User: The target is a bacterial YdhG-like domain-containing protein.

Target sequence: MAFQKASQESGPLAVRHFLDKLEHPLKQEIEVVRALILAAKPELNEHIKWNAPSFCLQQEDRITFNLKSRDSIRLIFHRGAKAKAPLGKGYLIEDASGLLDWAAPDRAIATFTGMADVEAKKAALADVVKAWLAKAGEES

Starting nanobody, numbered sequentially along the chain: QVQLQESGGGLVQPGGSLRLSCAASGTHTGFYNAGWYRQAPGKERELVASILRSGYLIYAESVEGRFTISRDNVKNTLYLQMNSLKPEDTAMYYCRDVEYNSWGQGTQVTVSS

This is the structural model for those sequences.
């Protein structure tokens, strides 16, 4: 594989290139969380957006890493870059596990602090990924 | 260009074993984020097992303890050893390599008495 066009690659190869260069203490956790997201919804497409791996469905970004902290990794659950109509009835999904910290009715954050934390949260993550994408798909 | 070819599926009785193989060809340099998925009729495709670059393994809860994923990057092959097979394991099994955005065409596993 020639890397001279890595910044122009799309999909999984661009994410692989990004991860190969990444210097992050939680890199293994990032790769596991990526794999868990793709396992929960194999139809997701991935690319690099906002200088991080981002997962999209039907060309709309829905789940994006925020990797600025060295002590944790964050997943941003959102409805994409474009403004959307306000929700009329509370939060986008119900989160029985309490995985999400809500910044808005349609924007929430899951935080992971190490491999033990990923393991403890993996079932909740799968449920949240499926629920989030189901609600976004209804509006497509 | 990467092509994936599954083999090793078939008809087996409950409690039996099968070993699936996925041979990669073309410009494939190794399995570094790869796995096996399955799809039963009327159901969504689901992860069975994944192996990551570090060797980290992910298994679906329904198969943990019974199935083993492994890879041989010298032979450019991904494997799934399936033991203690149950009727609910009946599905089309697909090899996926995430890094090459590639899927195989699938191999049928049927577990029936």
């Amino acid at each position: 594989m020639a890397f001279q066009k890595a910044s122009q690659e799309s999909g999984p190869l661009a994410v692989r290139h990004f991860l190969d260069k990444l210097e992050h203490p939680l890199k293994q956790e990032i790769e596991v969380v990526r794999a868990l997201i793709l396992a929960a919804k194999p139809e997701l497409n991935e690319h690099i957006k906002w200088n991080a791996p981002s997962f999209c469905l039907q060309q709309e970004d829905r789940i994006t890493f925020n990797l600025k902290s060295r002590d944790s990794i964050r997943l941003i659950f959102h409805r994409g870059a474009k403004a959307k109509a306000p929700l009329g009835k509370g939060y986008l999904i119900e989160d029985a596990s309490g995985l999400l910290d809500w910044a808005a009715p349609d924007r929430a954050i899951a935080t992971f602090t190490g491999m033990a934390d990923v393991e403890a949260k993996k079932a909740a993550l799968a449920d949240v990924v499926k629920a989030w994408l189901a609600k976004a798909g209804e509006e497509s | 260009q990467v092509q994936l070819q599954e083999s090793g599926g078939g008809l087996v009785q409950p409690g039996g074993s099968l070993r699936l193989s996925c041979a990669a060809s073309g410009t494939h340099t190794g399995f570094y984020n790869a796995g096996w998925y399955r799809q039963a009729p009327g159901k969504e495709r689901e992860l069975v097992a994944s192996i990551l670059r570090s060797g980290y393994l992910i298994y679906a809860e329904s198969v943990e303890g019974r199935f083993t994923i492994s890879r041989d990057n010298v032979k450019n092959t991904l494997y799934l050893q399936m033991n203690s097979l149950k009727p609910e394991d009946t599905a089309m099994y697909y090899c996926r390599d995430v890094e090459y955005n590639s899927w195989g065409q699938g191999t049928q596993v049927t577990v029936s008495s």

Model: All structures and binding effects discussed here are inferred by computation rather than observed.

User: Does Leu52Tyr give the nanobody better affinity than the starting template has?

Model: No, predicted affinity is poorer. In CDR2, Leu52 rests against the target's helical Glu31, Val32 and Ala35. Tyrosine reaches the same residues, but the binder's Glu99 loses its salt bridge to target Arg34. The larger ring may shift how the binder sits.

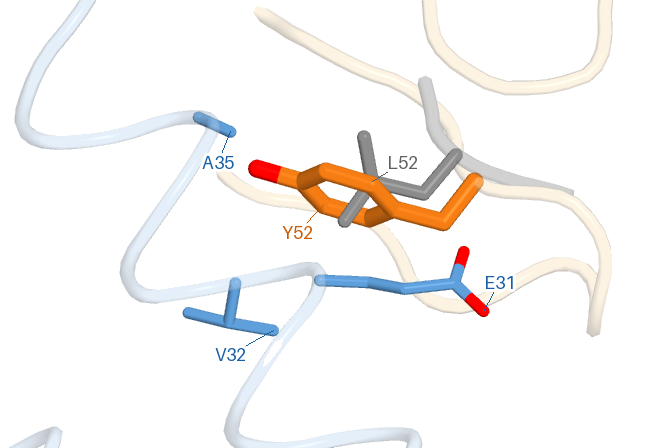
Leu52Tyr beside target Glu31, Val32 and Ala35, with the old side chain gray, the new one orange and target residues blue. Each close-up shows one of several predicted models, with close polar atoms joined by dashes; only those that persist from model to model count as bonds in the text.

User: Does Glu99Arg hurt or help binding?

Model: It is predicted to hurt badly. Glu99, in CDR3, forms salt bridges with target Arg16 and Arg34, whereas the variant has no reliable binding pose. Placing a positive charge beside two arginines probably turns attraction into repulsion.

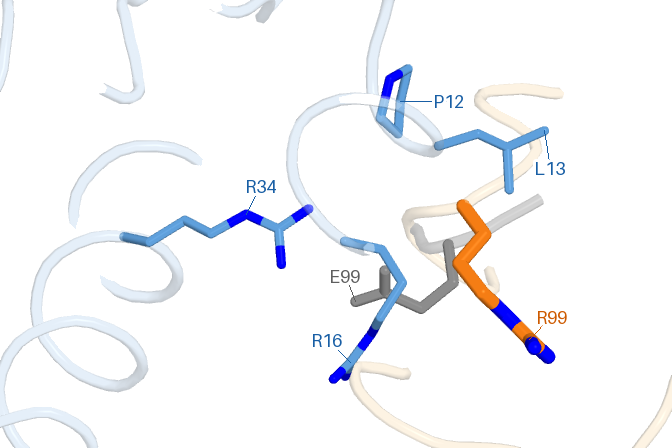
Glu99Arg laid onto the template's pose, with target Pro12, Leu13, Arg16 and Arg34.

User: Is Tyr56Leu an upgrade or a downgrade?

Model: A large predicted downgrade. Tyr56, in CDR2, lies against target Val32 and Met115 and hydrogen-bonds to Glu119. With leucine, no convincing complex emerges, plausibly because both the broad ring and its hydroxyl are gone.

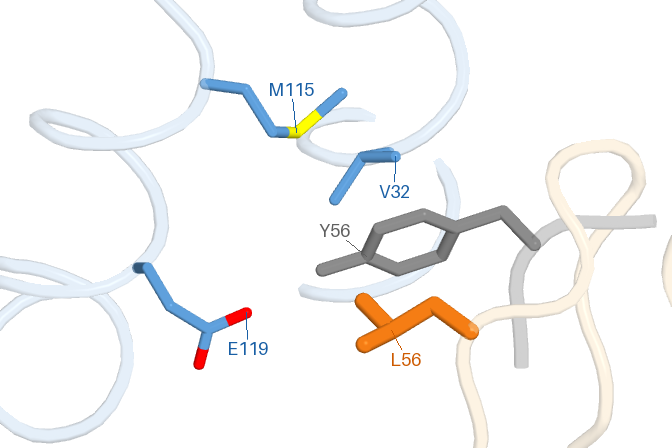
Tyr56Leu with target Val32, Met115 and Glu119.

User: Does Tyr56Phe improve on the template's affinity?

Model: No, computed affinity is poorer. Phenylalanine still covers target Val32 and Met115 but cannot hydrogen-bond to Glu119, and the binder's Leu52 loses touch with target Ala35. The drop is milder than with leucine, suggesting that ring and hydroxyl each contribute.

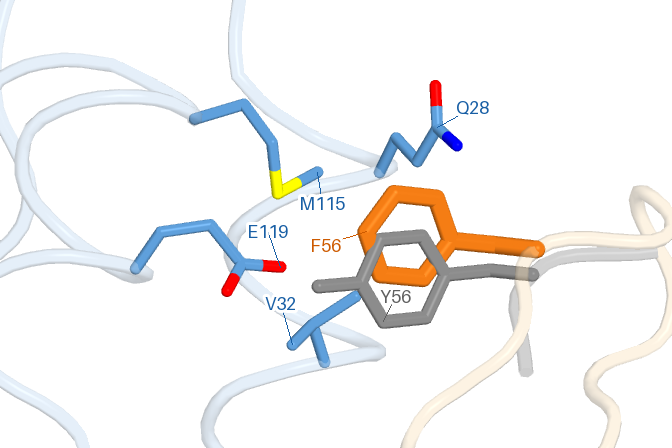
Tyr56Phe with target Gln28, Val32, Met115 and Glu119.

User: Does Glu99Tyr help or hurt?

Model: It severely hurts modelled binding, leaving the nanobody's placement uncertain. Tyrosine cannot reproduce glutamate's salt bridges to target Arg16 and Arg34, and this template apparently cannot make up for the exchange.

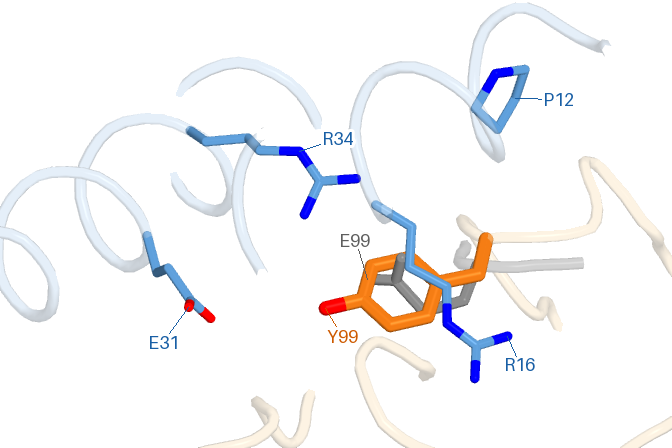
Glu99Tyr with target Pro12, Arg16, Glu31 and Arg34.

User: For binding, is Arg96Ile a step up or down?

Model: A long step down in the predictions, with no dependable pose. Arg96 only grazes target Leu38 and Pro42, so its contacts don't explain the size of the loss. It may support the shape of its own CDR3 loop.

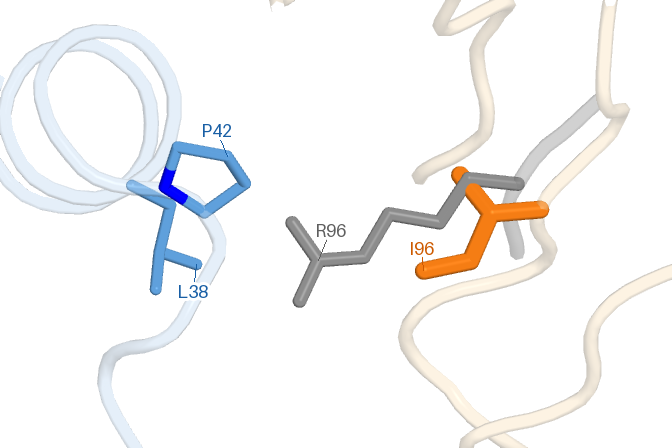
Arg96Ile near target Leu38 and Pro42.

User: Does Leu52His bring better affinity?

Model: No, expected affinity is poorer. Histidine keeps leucine's contacts with target Val32 and Ala35 but loses Glu31. The binder's Tyr56 trades packing on target Met115 for Glu119, its Ile58 gains target Ala35, and its Asn101 leaves target Pro12. Together with the tyrosine result, this suggests the spot suits an aliphatic side chain better than a polar ring.

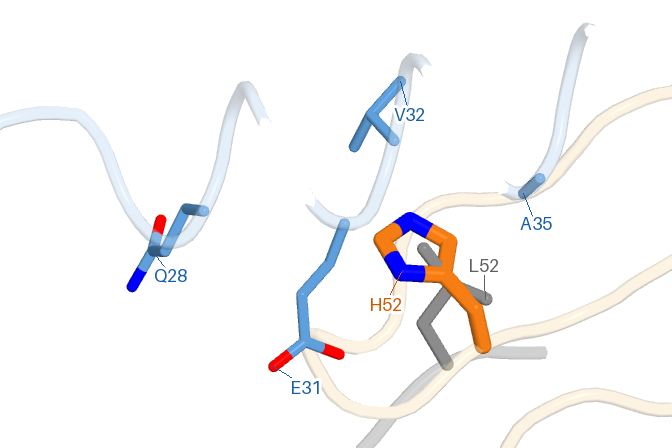
Leu52His with target Gln28, Glu31, Val32 and Ala35.

User: Say whether Glu99Asp hurts or helps.

Model: It helps predicted binding, and this variant becomes the template. Like glutamate, aspartate lies against target Arg16 and forms salt bridges with Arg16 and Arg34. The unchanged contacts don't explain the gain, though a shorter side chain may give up less freedom on binding.

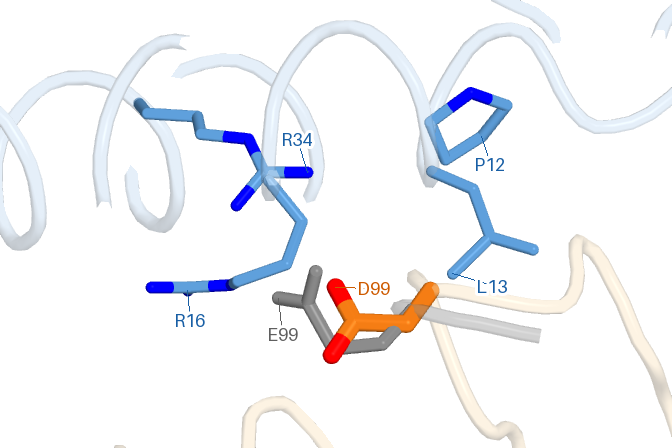
Glu99Asp with target Pro12, Leu13, Arg16 and Arg34.

User: Is Asn33Leu an upgrade or a downgrade?

Model: A computed upgrade, so Leu33 joins Asp99 in the template. In CDR1, Asn33 merely brushes target Arg34, while leucine settles against Ala35. The binder's Tyr32 also gains contact with target Arg16, although its Asn101 loses target Pro12. A nonpolar side chain probably matches the alanine's methyl group better than an amide does.

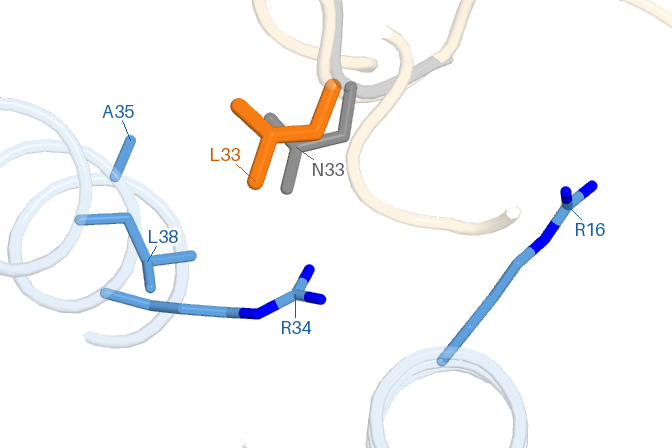
Asn33Leu with target Arg16, Arg34, Ala35 and Leu38.

User: Does Asn101Ser give better affinity than this template has?

Model: No, predicted affinity is about equal, and the template stays. Asn101, in CDR3, now has no consistent contact, and serine only skims target Pro12, so little seems to be at stake.

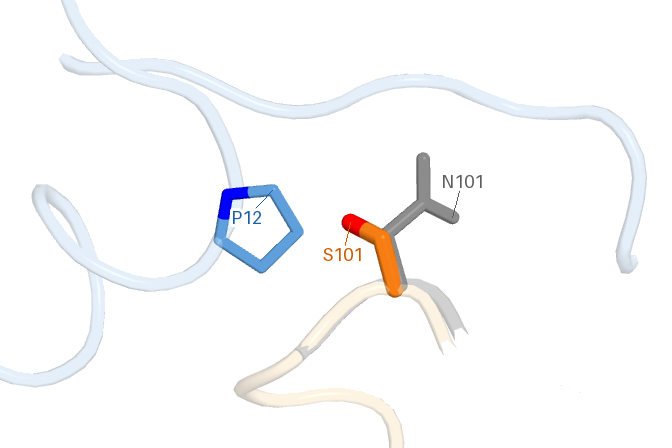
Asn101Ser near target Pro12.

User: Does Asp99Phe hurt or help?

Model: Neither, by the predictions, so Asp99 remains. Phenylalanine gives up the salt bridges to target Arg16 and Arg34 and leans on Leu13 instead. The binder's Arg96 gains a hydrogen bond to the backbone of target Leu38, while its Tyr37 loses target Pro42.

These new contacts may offset the lost charge pairs, so an acid is not indispensable here. Tyrosine fared far worse, but in a template without Leu33, so the difference could lie in either the side chain or its surroundings.

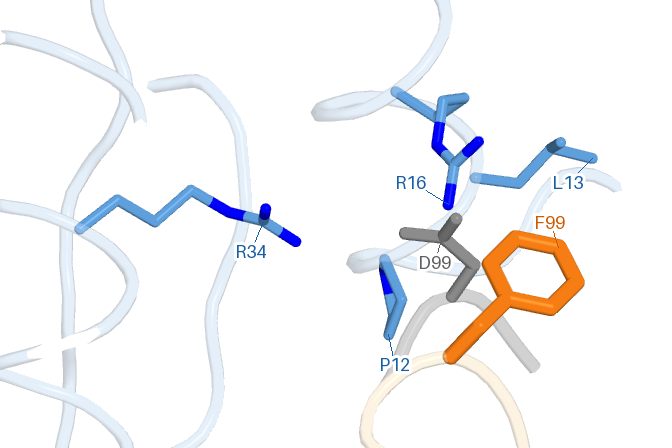
Asp99Phe with target Pro12, Leu13, Arg16 and Arg34.

User: Is Val98Met a step up or down?

Model: A step down in modelled binding. Both side chains at this CDR3 position touch target Leu38, and the binder's Leu33 even gains target Arg34, so the contacts give no clear reason. Compact, branched valine may hold the loop better than flexible methionine.

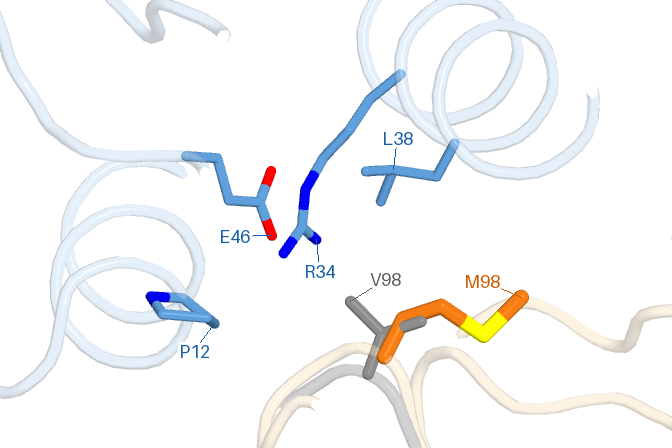
Val98Met with target Pro12, Arg34, Leu38 and Glu46.

User: Does His28Ile improve affinity?

Model: Yes, predicted affinity is better, and Ile28 is carried into the template. Neither residue at this CDR1 position makes lasting contact with the target, though the binder's Asp99 now reaches target Leu13. The effect is presumably indirect, perhaps through loop shape.

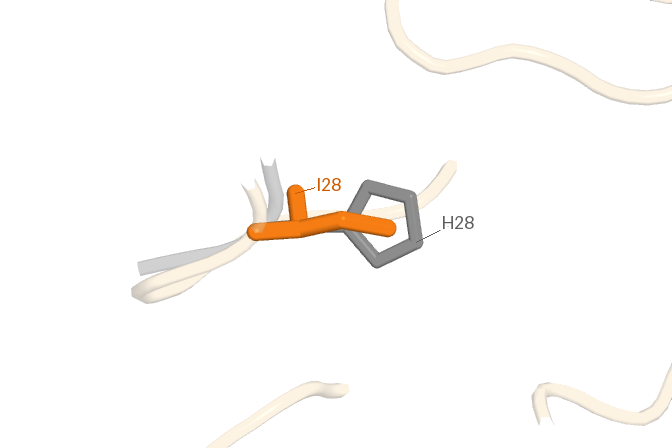
His28Ile, with no target residue close enough to be drawn.

User: Does Tyr32Lys help or hurt?

Model: Neither, as computed, and the template is unchanged. Tyr32, in CDR1, lies along target Arg16 and hydrogen-bonds to Glu31. Lysine keeps the Arg16 contact and swaps that bond for a salt bridge to target Asp20. The binder's Tyr56 adds packing on target Glu119, while its Asp99 loses target Leu13 and recovers an Arg34 salt bridge that the template lacks. The exchanges appear to cancel.

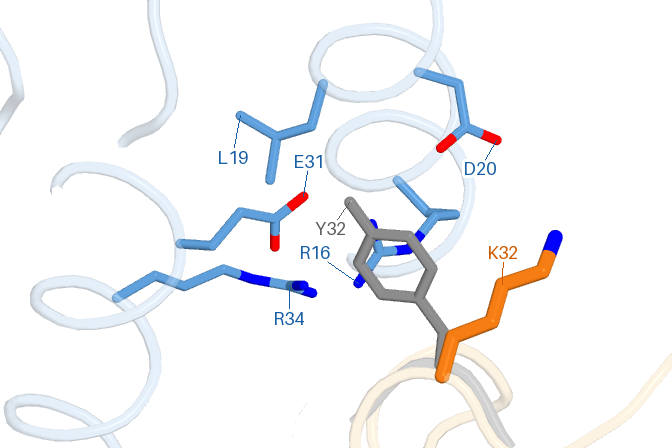
Tyr32Lys with target Arg16, Leu19, Asp20, Glu31 and Arg34.

User: Is Tyr32Phe an upgrade or a downgrade?

Model: Neither; it is a predicted sideways move, so Tyr32 stays. Phenylalanine keeps target Arg16 but drops the hydrogen bond to Glu31. The binder's Asp99 again trades target Leu13 for Arg34, and its Glu44 comes near the like-charged target Glu43. All three residues tried here contact Arg16, and the hydroxyl seems dispensable.

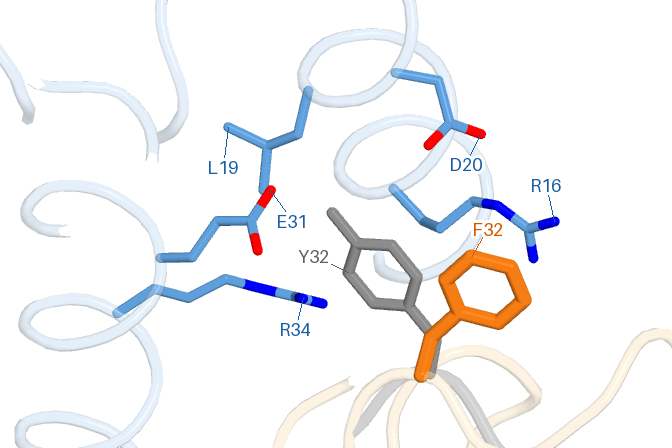
Tyr32Phe with target Arg16, Leu19, Asp20, Glu31 and Arg34.

User: Which design is best overall?

Model: His28Ile+Asn33Leu+Glu99Asp, which has a confidently modelled interface and is predicted to bind far better than the starting nanobody.

Its sequence: QVQLQESGGGLVQPGGSLRLSCAASGTITGFYLAGWYRQAPGKERELVASILRSGYLIYAESVEGRFTISRDNVKNTLYLQMNSLKPEDTAMYYCRDVDYNSWGQGTQVTVSS

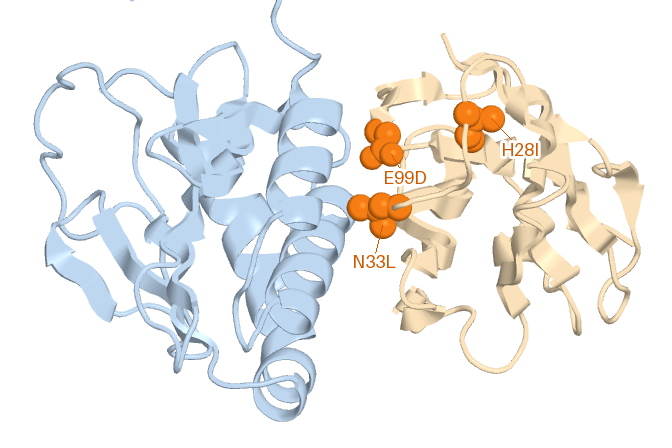
The whole final complex, with the target pale blue, the binder pale orange and side chains that differ from the start as orange spheres.

User: What does this target want from a binder?

Model: The predictions favor nonpolar cover for the target helix running through Val32, Ala35 and Leu38, supplied by the binder's Leu33, Leu52 and compact Val98. The binder's Leu47 and Ile58 extend that cover, and its Tyr37 and Trp103 meet target Pro42, though these four are untested. Position 56 favors tyrosine, with its ring on target Val32 and Met115 and its hydroxyl on Glu119.

Beside target Arg16, binder position 99 favors aspartate, although phenylalanine does about as well with Leu33 present. The predictions also favor keeping the binder's Arg96, which finally hydrogen-bonds to the target's Pro42 backbone, and placing isoleucine at 28. Positions 32 and 101 tolerate the changes tried.

They disfavor arginine or tyrosine at 99, leucine at 56 and isoleucine at 96 most strongly, followed by phenylalanine at 56, tyrosine or histidine at 52, and methionine at 98.